Substitutions in a minibinder against a bacterial thermonuclease family protein

The target was a bacterial thermonuclease family protein with this sequence: MTGAVFGLLLFSIGLPARAGDSLYGTITEVKRADVVVLDYGEGQMELKLIGIEVPTEAAFAAQSKSFVSNLVLGKSARMRFQYRTPEGVMLVRLFTDDPVIGIKEVAVELVRAGLARRQEDYDFKYGELTRAERDARTARRGLWAAEQQ

The starting binder was: DVLEAYLRGELTDSDVPAALRFLARLLRRLERTQSGPRAESFRATRAEAEELLASGDGTPAQVRLLFIEVFGTQGLDDDDSPEEKKRFVRRVME

The predicted pose of the binder on its target:
């Protein structure tokens, strides 16, 4: 009869020893291309991706949501908290944590695929969103495929 | 101290009340340095810490999430050293 001791040891070792200040979990739902649900074992929380604007046009919105679902749904992910709005919205940077996919930032991959825009005058520390948007525009991906956007 | 326990991943149930008091104080000071939506966000986060303290239902995982939120507002995460995080806290609390 060791269930309580076993459960405590697993719980104590998992999160804080591994990632410092990061939160790890499984993505259990993709509500929109930029809104997902993370199950971190002790609970779940709704996360919104910072720094991007997802398309409002129905076809692109559906493509963007499908892209994120294929990338993260049912898989391990890591979040880095950035900002919590007064309404309680958790704005984050979200990273895949999967042996096959590797480590990819979801917002950056959306922009690189032409399935979201970089928010005006916003970028991460190393210019990740600007470069991803440049790549998408140069390759005429998604939103950038037509001459009229 | 509770900050050291957080940074080492060693927070226990007995640390929770002291850590929540520390976080509430830290968040109050951060609120006073801001205006508009940023100040409102710190106020809301402080209210959460105070609710957990008052209820007695707070857990080390919830405390850790609040620390993650505080450091994240300053662009600090697991890529940044414990010393950098301590310097930030000292600046705010002094």
């Amino acid at each position: 009869m060791t269930g309580a001791v076993f459960g405590l040891l697993l719980f104590s070792i998992g999160l804080p020893a591994r990632a410092g200040d990061s939160l790890y979990g499984t993505i259990t739902e993709v509500k929109r291309a930029d809104v997902v649900v993370l199950d971190y074992g002790e609970g779940q929380m709704e996360l919104k991706l910072i720094g991007i604007e997802v398309p409002t046009e129905a076809a692109f919105a559906a493509q963007s949501k499908s892209f994120v679902s294929n990338l993260v749904l049912g898989k391990s992910a890591r979040m880095r908290f950035q900002y919590r709005t007064p309404e309680g919205v958790m704005l984050v940077r979200l990273f895949t944590d999967d042996p096959v996919i590797g480590i990819k930032e979801v917002a950056v991959e959306l922009v690189r695929a032409g399935l979201a825009r970089r928010q005006e005058d916003y970028d991460f520390k190393y210019g990740e969103l600007t470069r991803a948007e440049r790549d998408a525009r140069t390759a005429r991906r998604g939103l950038w495929a037509a001459e009229q956007q | 101290d509770v900050l050291e326990a957080y940074l080492r991943g060693e927070l226990t149930d007995s640390d929770v009340p002291a850590a929540l008091r520390f976080l509430a104080r830290l968040l109050r000071r951060l609120e006073r340095t801001q205006s508009g939506p940023r100040a409102e966000s710190f106020r809301a986060t402080r209210a959460e810490a105070e609710e957990l303290l008052a209820s007695g239902d707070g857990t080390p995982a919830q405390v850790r999430l609040l620390f993650i939120e505080v450091f994240g507002t300053q662009g600090l995460d697991d890529d940044d050293s414990p010393e950098e995080k301590k310097r930030f806290v000292r600046r705010v609390m002094e």

All structures and binding effects described here were computed, not measured.

The first variant, Leu65Val with Glu69Gln, was predicted to bind far more strongly than the starting design, for which no reliable binding mode had emerged. On binder helix 4, Val65 lay against target Leu23, Tyr40 and Met45, and Gln69 against target Phe81 and Met90. A compact side chain and an uncharged one plausibly suited this largely hydrophobic surface, although their contributions could not be separated. This variant became the incumbent, the best design so far and the basis for further substitutions.

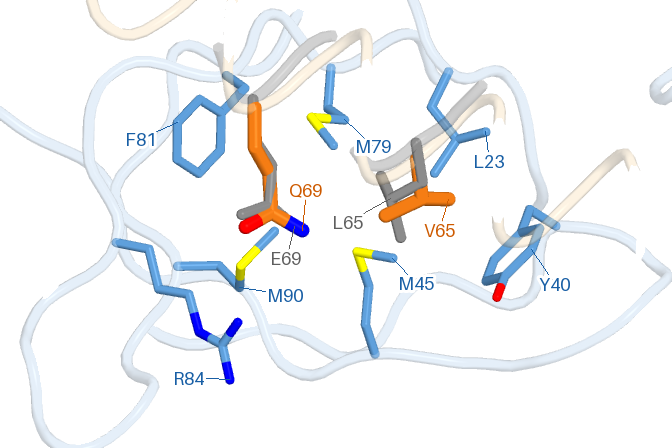
Leu65Val and Glu69Gln near target Leu23, Tyr40, Met45, Phe81 and Met90, with old side chains gray, new ones orange and target residues blue. Throughout, dashed lines are the polar contacts of just the one model drawn; the description keeps to bonds found in a majority of the models.

Predicted binding deteriorated after Arg8Val with Thr45Asp. On helix 1, Arg8 had grazed target Ala19, whereas valine found no lasting partner. On helix 3, Asp45 turned a marginal contact with target Arg84 into a salt bridge, but the binder shifted and its Ser41 lost both target Tyr83 and a hydrogen bond to the Arg84 backbone. The new ion pair apparently did not compensate, and the incumbent stayed.

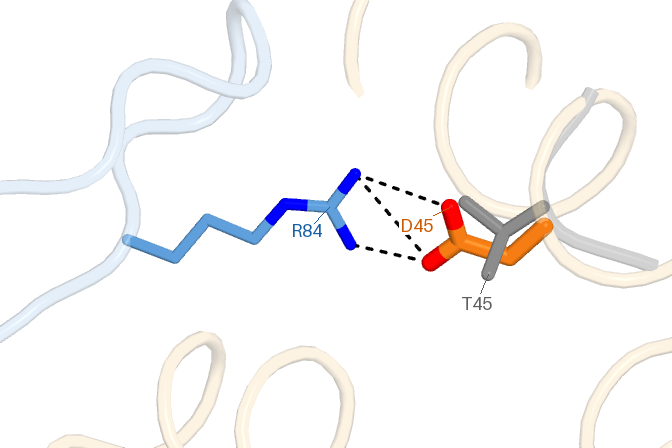
Thr45Asp beside target Arg84, with the old binder superimposed on the new pose.

In silico, the affinity of the Arg64Lys and Gln69Arg variant fell far below the incumbent's, and no dependable complex was found. Arg64 on helix 4 had hydrogen-bonded to the backbone of target Arg18 and Ser22. Lysine may have been unable to bridge those sites as a guanidinium group can, or Arg69 may have brought unwelcome charge to target Phe81 and Met90.

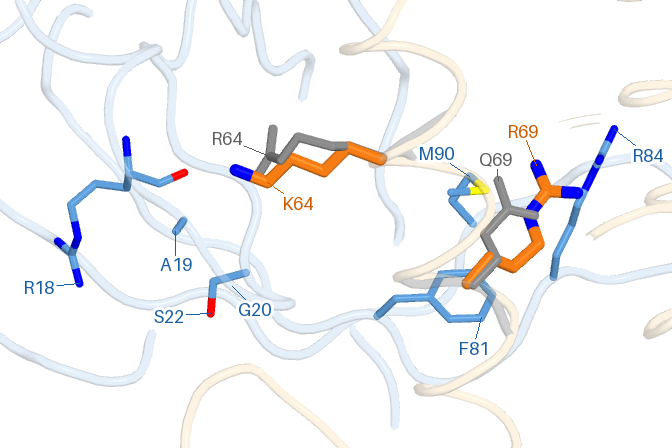
Arg64Lys and Gln69Arg laid onto the earlier pose, near target Arg18, Ser22, Phe81 and Met90.

Ile68Val produced a loss in computed affinity. Isoleucine had reached from helix 4 to target Asp21, Leu23 and Phe81, while valine, one carbon smaller, retained only Asp21. The extra reach toward the hydrophobic residues seemed to matter, and isoleucine was kept.

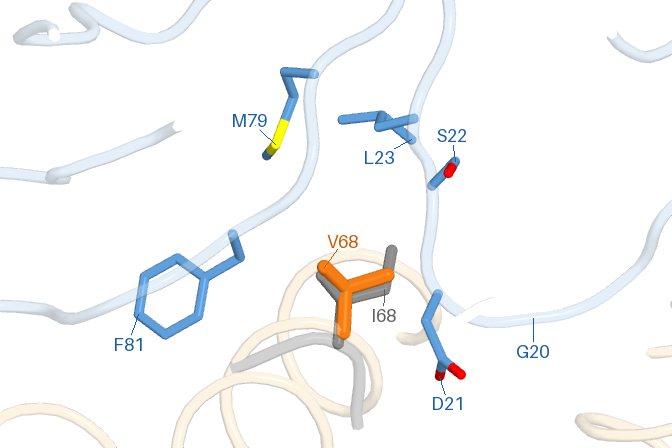
Ile68Val near target Asp21, Leu23 and Phe81.

Glu40Tyr with Gln69Trp left the modelled hold on the target neither tighter nor looser. Tyr40 on binder helix 3 rested on target Pro86, as glutamate had. Trp69 added target Met45 and Met79 to the Phe81 and Met90 contacts, but binder Val65 lost target Leu23 and Met45, and binder Ile68 lost Phe81. The large ring seemed to gain contact at its neighbors' expense. Neither substitution was retained.

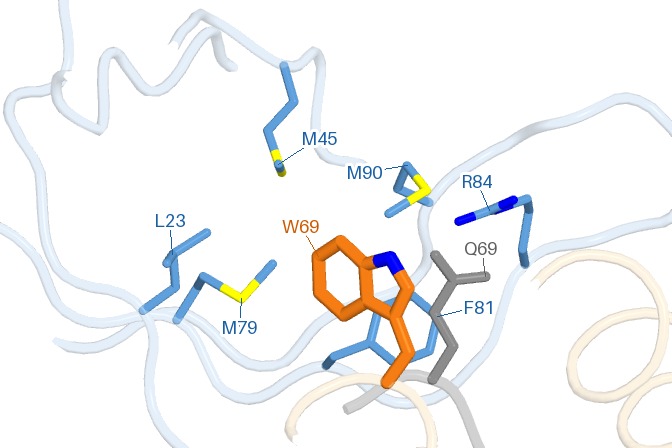
Gln69Trp near target Met45, Met79, Phe81 and Met90.

Against the incumbent, Ser41Gln with Val65Leu was predicted to be much weaker. Gln41 on helix 3 still met target Tyr83 but lacked serine's hydrogen bond to the target Arg84 backbone. Leu65, the original residue, kept target Met45 but not Leu23 or Tyr40. Both larger side chains thus made fewer contacts, suggesting a poor fit at either or both sites.

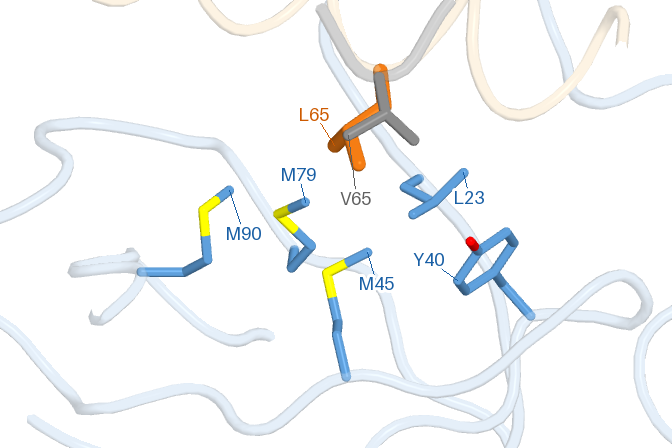
Val65Leu near target Leu23, Tyr40 and Met45.

Expected binding remained comparable after Arg38Trp. Arginine on helix 3 had only skimmed target Tyr83, and tryptophan settled against it, but binder Ile68 lost target Phe81. The gain and loss may have cancelled, and arginine stayed.

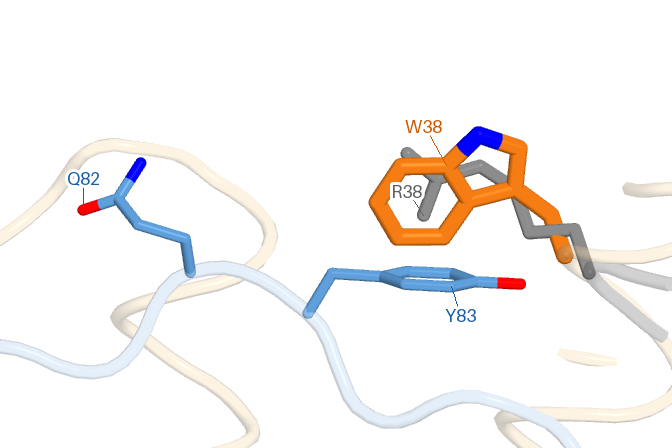
Arg38Trp beside target Gln82 and Tyr83.

The Pro37Arg variant's computed affinity improved over the incumbent's. Proline on helix 3 had made only glancing contact with target Tyr83 and Pro86. Arginine lay along Pro86 and formed a salt bridge with target Glu87, so its length and charge both plausibly helped. The substitution was carried forward.

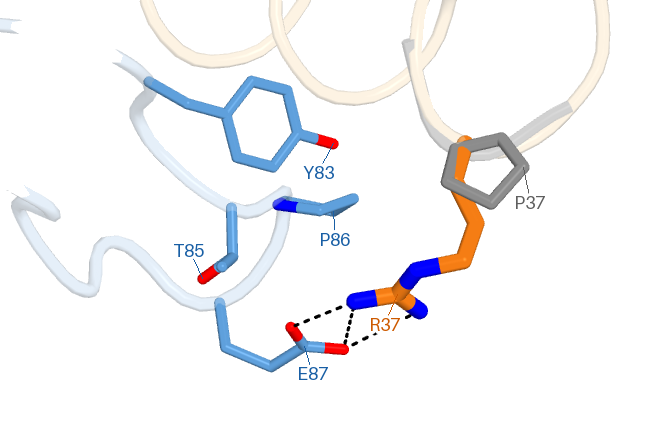
Pro37Arg near target Tyr83, Pro86 and Glu87.

Ser41Gly brought a loss in predicted affinity and was discarded. In the incumbent, serine had nestled against target Tyr83 and hydrogen-bonded to both that residue and the target Arg84 backbone. Glycine, which has no hydroxyl and tends to destabilize helices, merely brushed target Arg84, Thr85 and Pro86. Together with the glutamine variant, this suggested a site suited to a small hydrogen-bonding side chain.

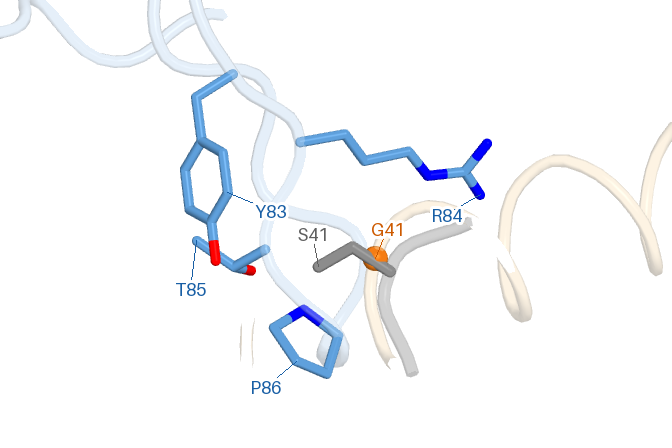
Ser41Gly near target Tyr83, Arg84, Thr85 and Pro86.

With Ala44Val, the modelled hold became far tighter. Alanine on helix 3 had scarcely reached target Arg84 and Pro86, whereas branched valine pressed against both, probably filling a gap. Binder Ser41 also gained packing with Arg84, and binder Arg37 moved from target Pro86 and Glu87 to Tyr83. The salt bridge with Glu87 therefore appeared dispensable. This variant became the incumbent.

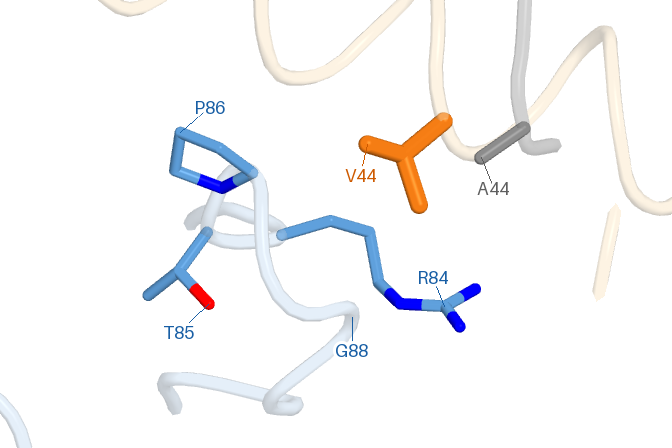
Ala44Val near target Arg84, Thr85 and Pro86.

Thr12Asp was predicted to be equivalent to the incumbent and was not adopted. Neither residue at this binder loop position made persistent contact with the target. Small changes elsewhere, including the loss of a hydrogen bond from binder Thr73 to the target Gln82 backbone, had no evident net effect.

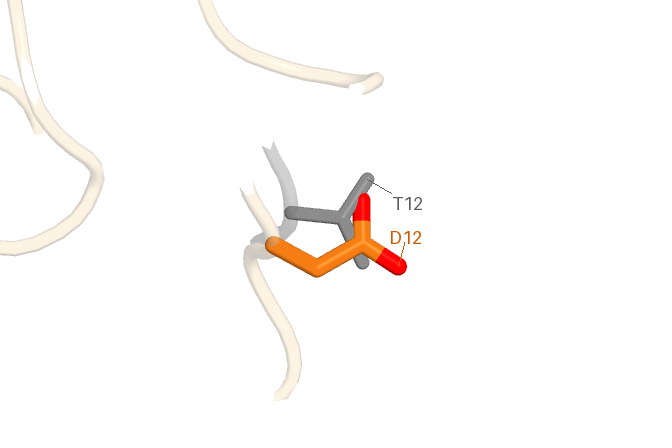
Thr12Asp, with no target residue close enough to be drawn.

Computed binding deteriorated sharply after Gln69Glu with Phe71Leu, both on helix 4. Glu69 kept target Phe81 and Met90 and formed a salt bridge with target Arg84, in place of the packing and hydrogen bond that glutamine had by then acquired there. Leu71 largely gave up phenylalanine's contact with target Asp21, and binder Ser41 and Val44 no longer packed against Arg84. The cost could have come from charge beside a hydrophobic patch, from losing the ring, or both. The incumbent stood.

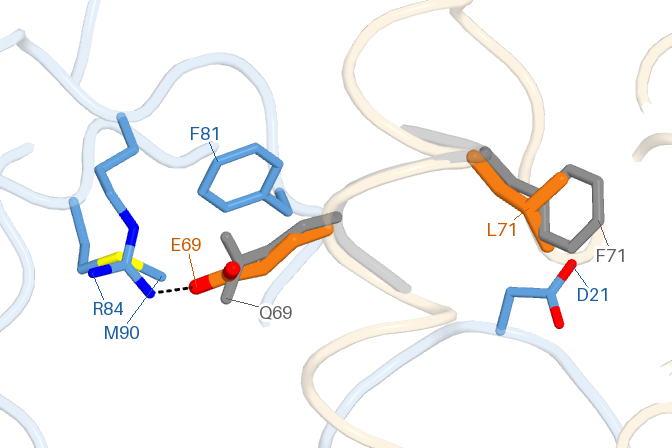
Gln69Glu and Phe71Leu near target Asp21, Phe81, Arg84 and Met90.

In silico, the Arg38Met variant's affinity declined relative to the incumbent's. Methionine made fuller contact with target Tyr83 than arginine had, but binder Arg37 returned from Tyr83 to target Pro86 and Glu87, and binder Ser41 and Val44 lost their packing against target Arg84. That rearrangement may have outweighed the local gain. As with tryptophan, added contact from position 38 brought no benefit.

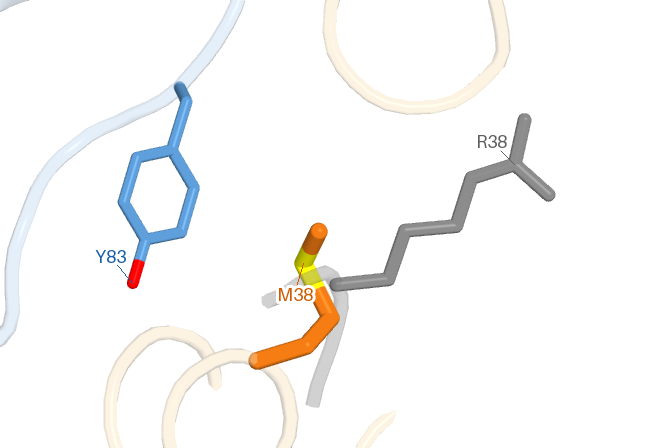
Arg38Met beside target Tyr83.

Arg8Tyr gave no appreciable change in expected affinity. It exchanged a faint contact with target Ala19 for an equally faint one with target Ala17, while binder Arg64 lost its packing against target Arg18. This helix 1 position appeared peripheral, and arginine remained.

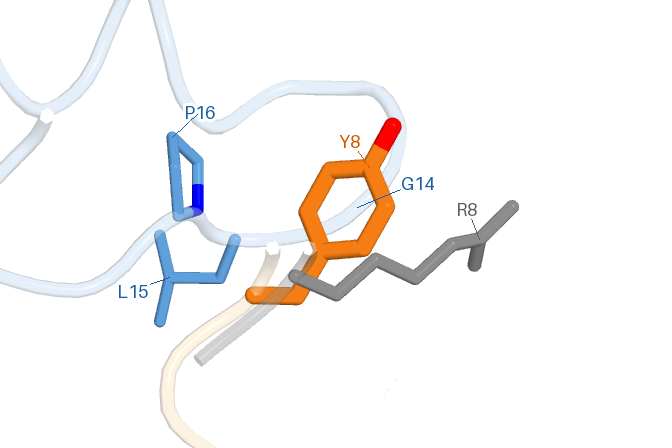
Arg8Tyr near target Gly14, Leu15 and Pro16.

Lys85Asp made the predicted hold far looser. Lysine on helix 5 had formed a salt bridge with target Asp21, whereas aspartate only grazed target Arg18 and Gly20. The binder shifted, and its Tyr6 lost a hydrogen bond to Asp21. Reversing the charge probably turned attraction to that acidic residue into repulsion, and lysine was kept.

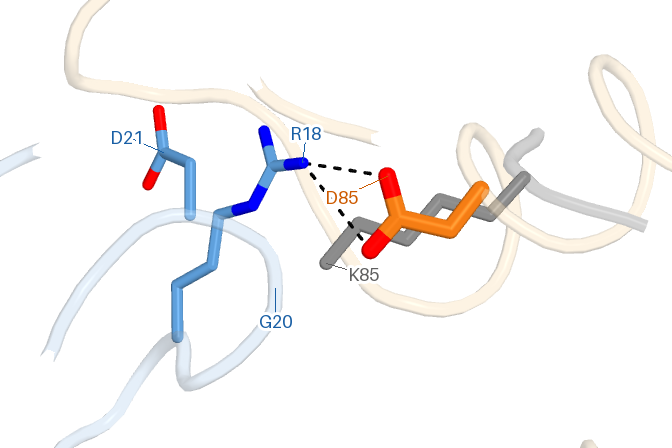
Lys85Asp near target Arg18, Gly20 and Asp21.

Relative to the incumbent, Gln69Phe was predicted to be far weaker, with no credible bound arrangement. Glutamine had lain against target Phe81, Arg84 and Met90 and hydrogen-bonded to Arg84, a bond phenylalanine cannot make. However, the larger tryptophan, paired with Glu40Tyr, had been tolerated in an earlier design, so bulk alone did not account for the result, and the contacts left it partly unexplained.

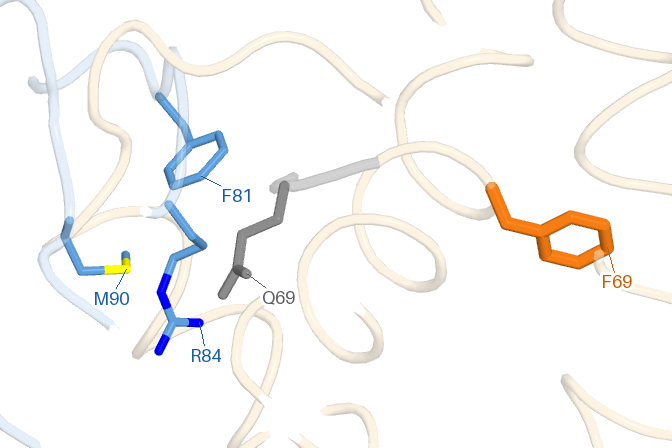
Gln69Phe laid onto the earlier pose, near target Phe81, Arg84 and Met90.

The best design overall carried Pro37Arg, Ala44Val, Leu65Val and Glu69Gln. It had a confidently modelled interface and was predicted to bind far better than the starting design. Its sequence was: DVLEAYLRGELTDSDVPAALRFLARLLRRLERTQSGRRAESFRVTRAEAEELLASGDGTPAQVRVLFIQVFGTQGLDDDDSPEEKKRFVRRVME

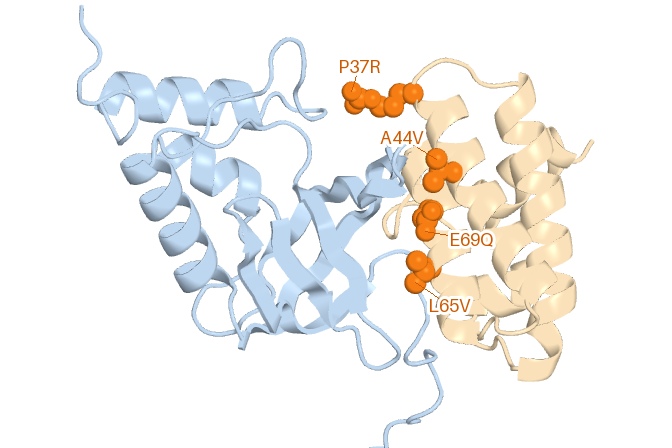
The final complex, with the target pale blue, the binder pale orange and side chains that differ from the start as orange spheres.

Overall, the predictions favored a binder with helices 3 and 4 fitted closely to the target. On helix 4, they favored compact Val65 and the longer Ile68 against the hydrophobic surface around target Leu23, and neutral, polar Gln69 between target Phe81, Met90 and Arg84. Arg64 bonded to the target backbone around Arg18 to Ser22, and Phe71 covered target Asp21, although neither was tested alone. On helix 3, they favored long Arg37, small hydrogen-bonding Ser41 and branched Val44 along target Tyr83 to Pro86. Target Asp21 called for a positive partner at binder position 85, and also engaged binder Tyr6 and Asp78.

The predictions argued against a negative charge at binder position 85, a shorter side chain at 68, glycine at 41, methionine at 38 and phenylalanine at 69. Less certainly, because the substitutions came in pairs, they disfavored larger residues at 41 and 65 and either charge at 69. Substitutions at 8 and 12 offered nothing, and new salt bridges did not help when the packing and hydrogen bonds around target Tyr83 and Arg84 were lost.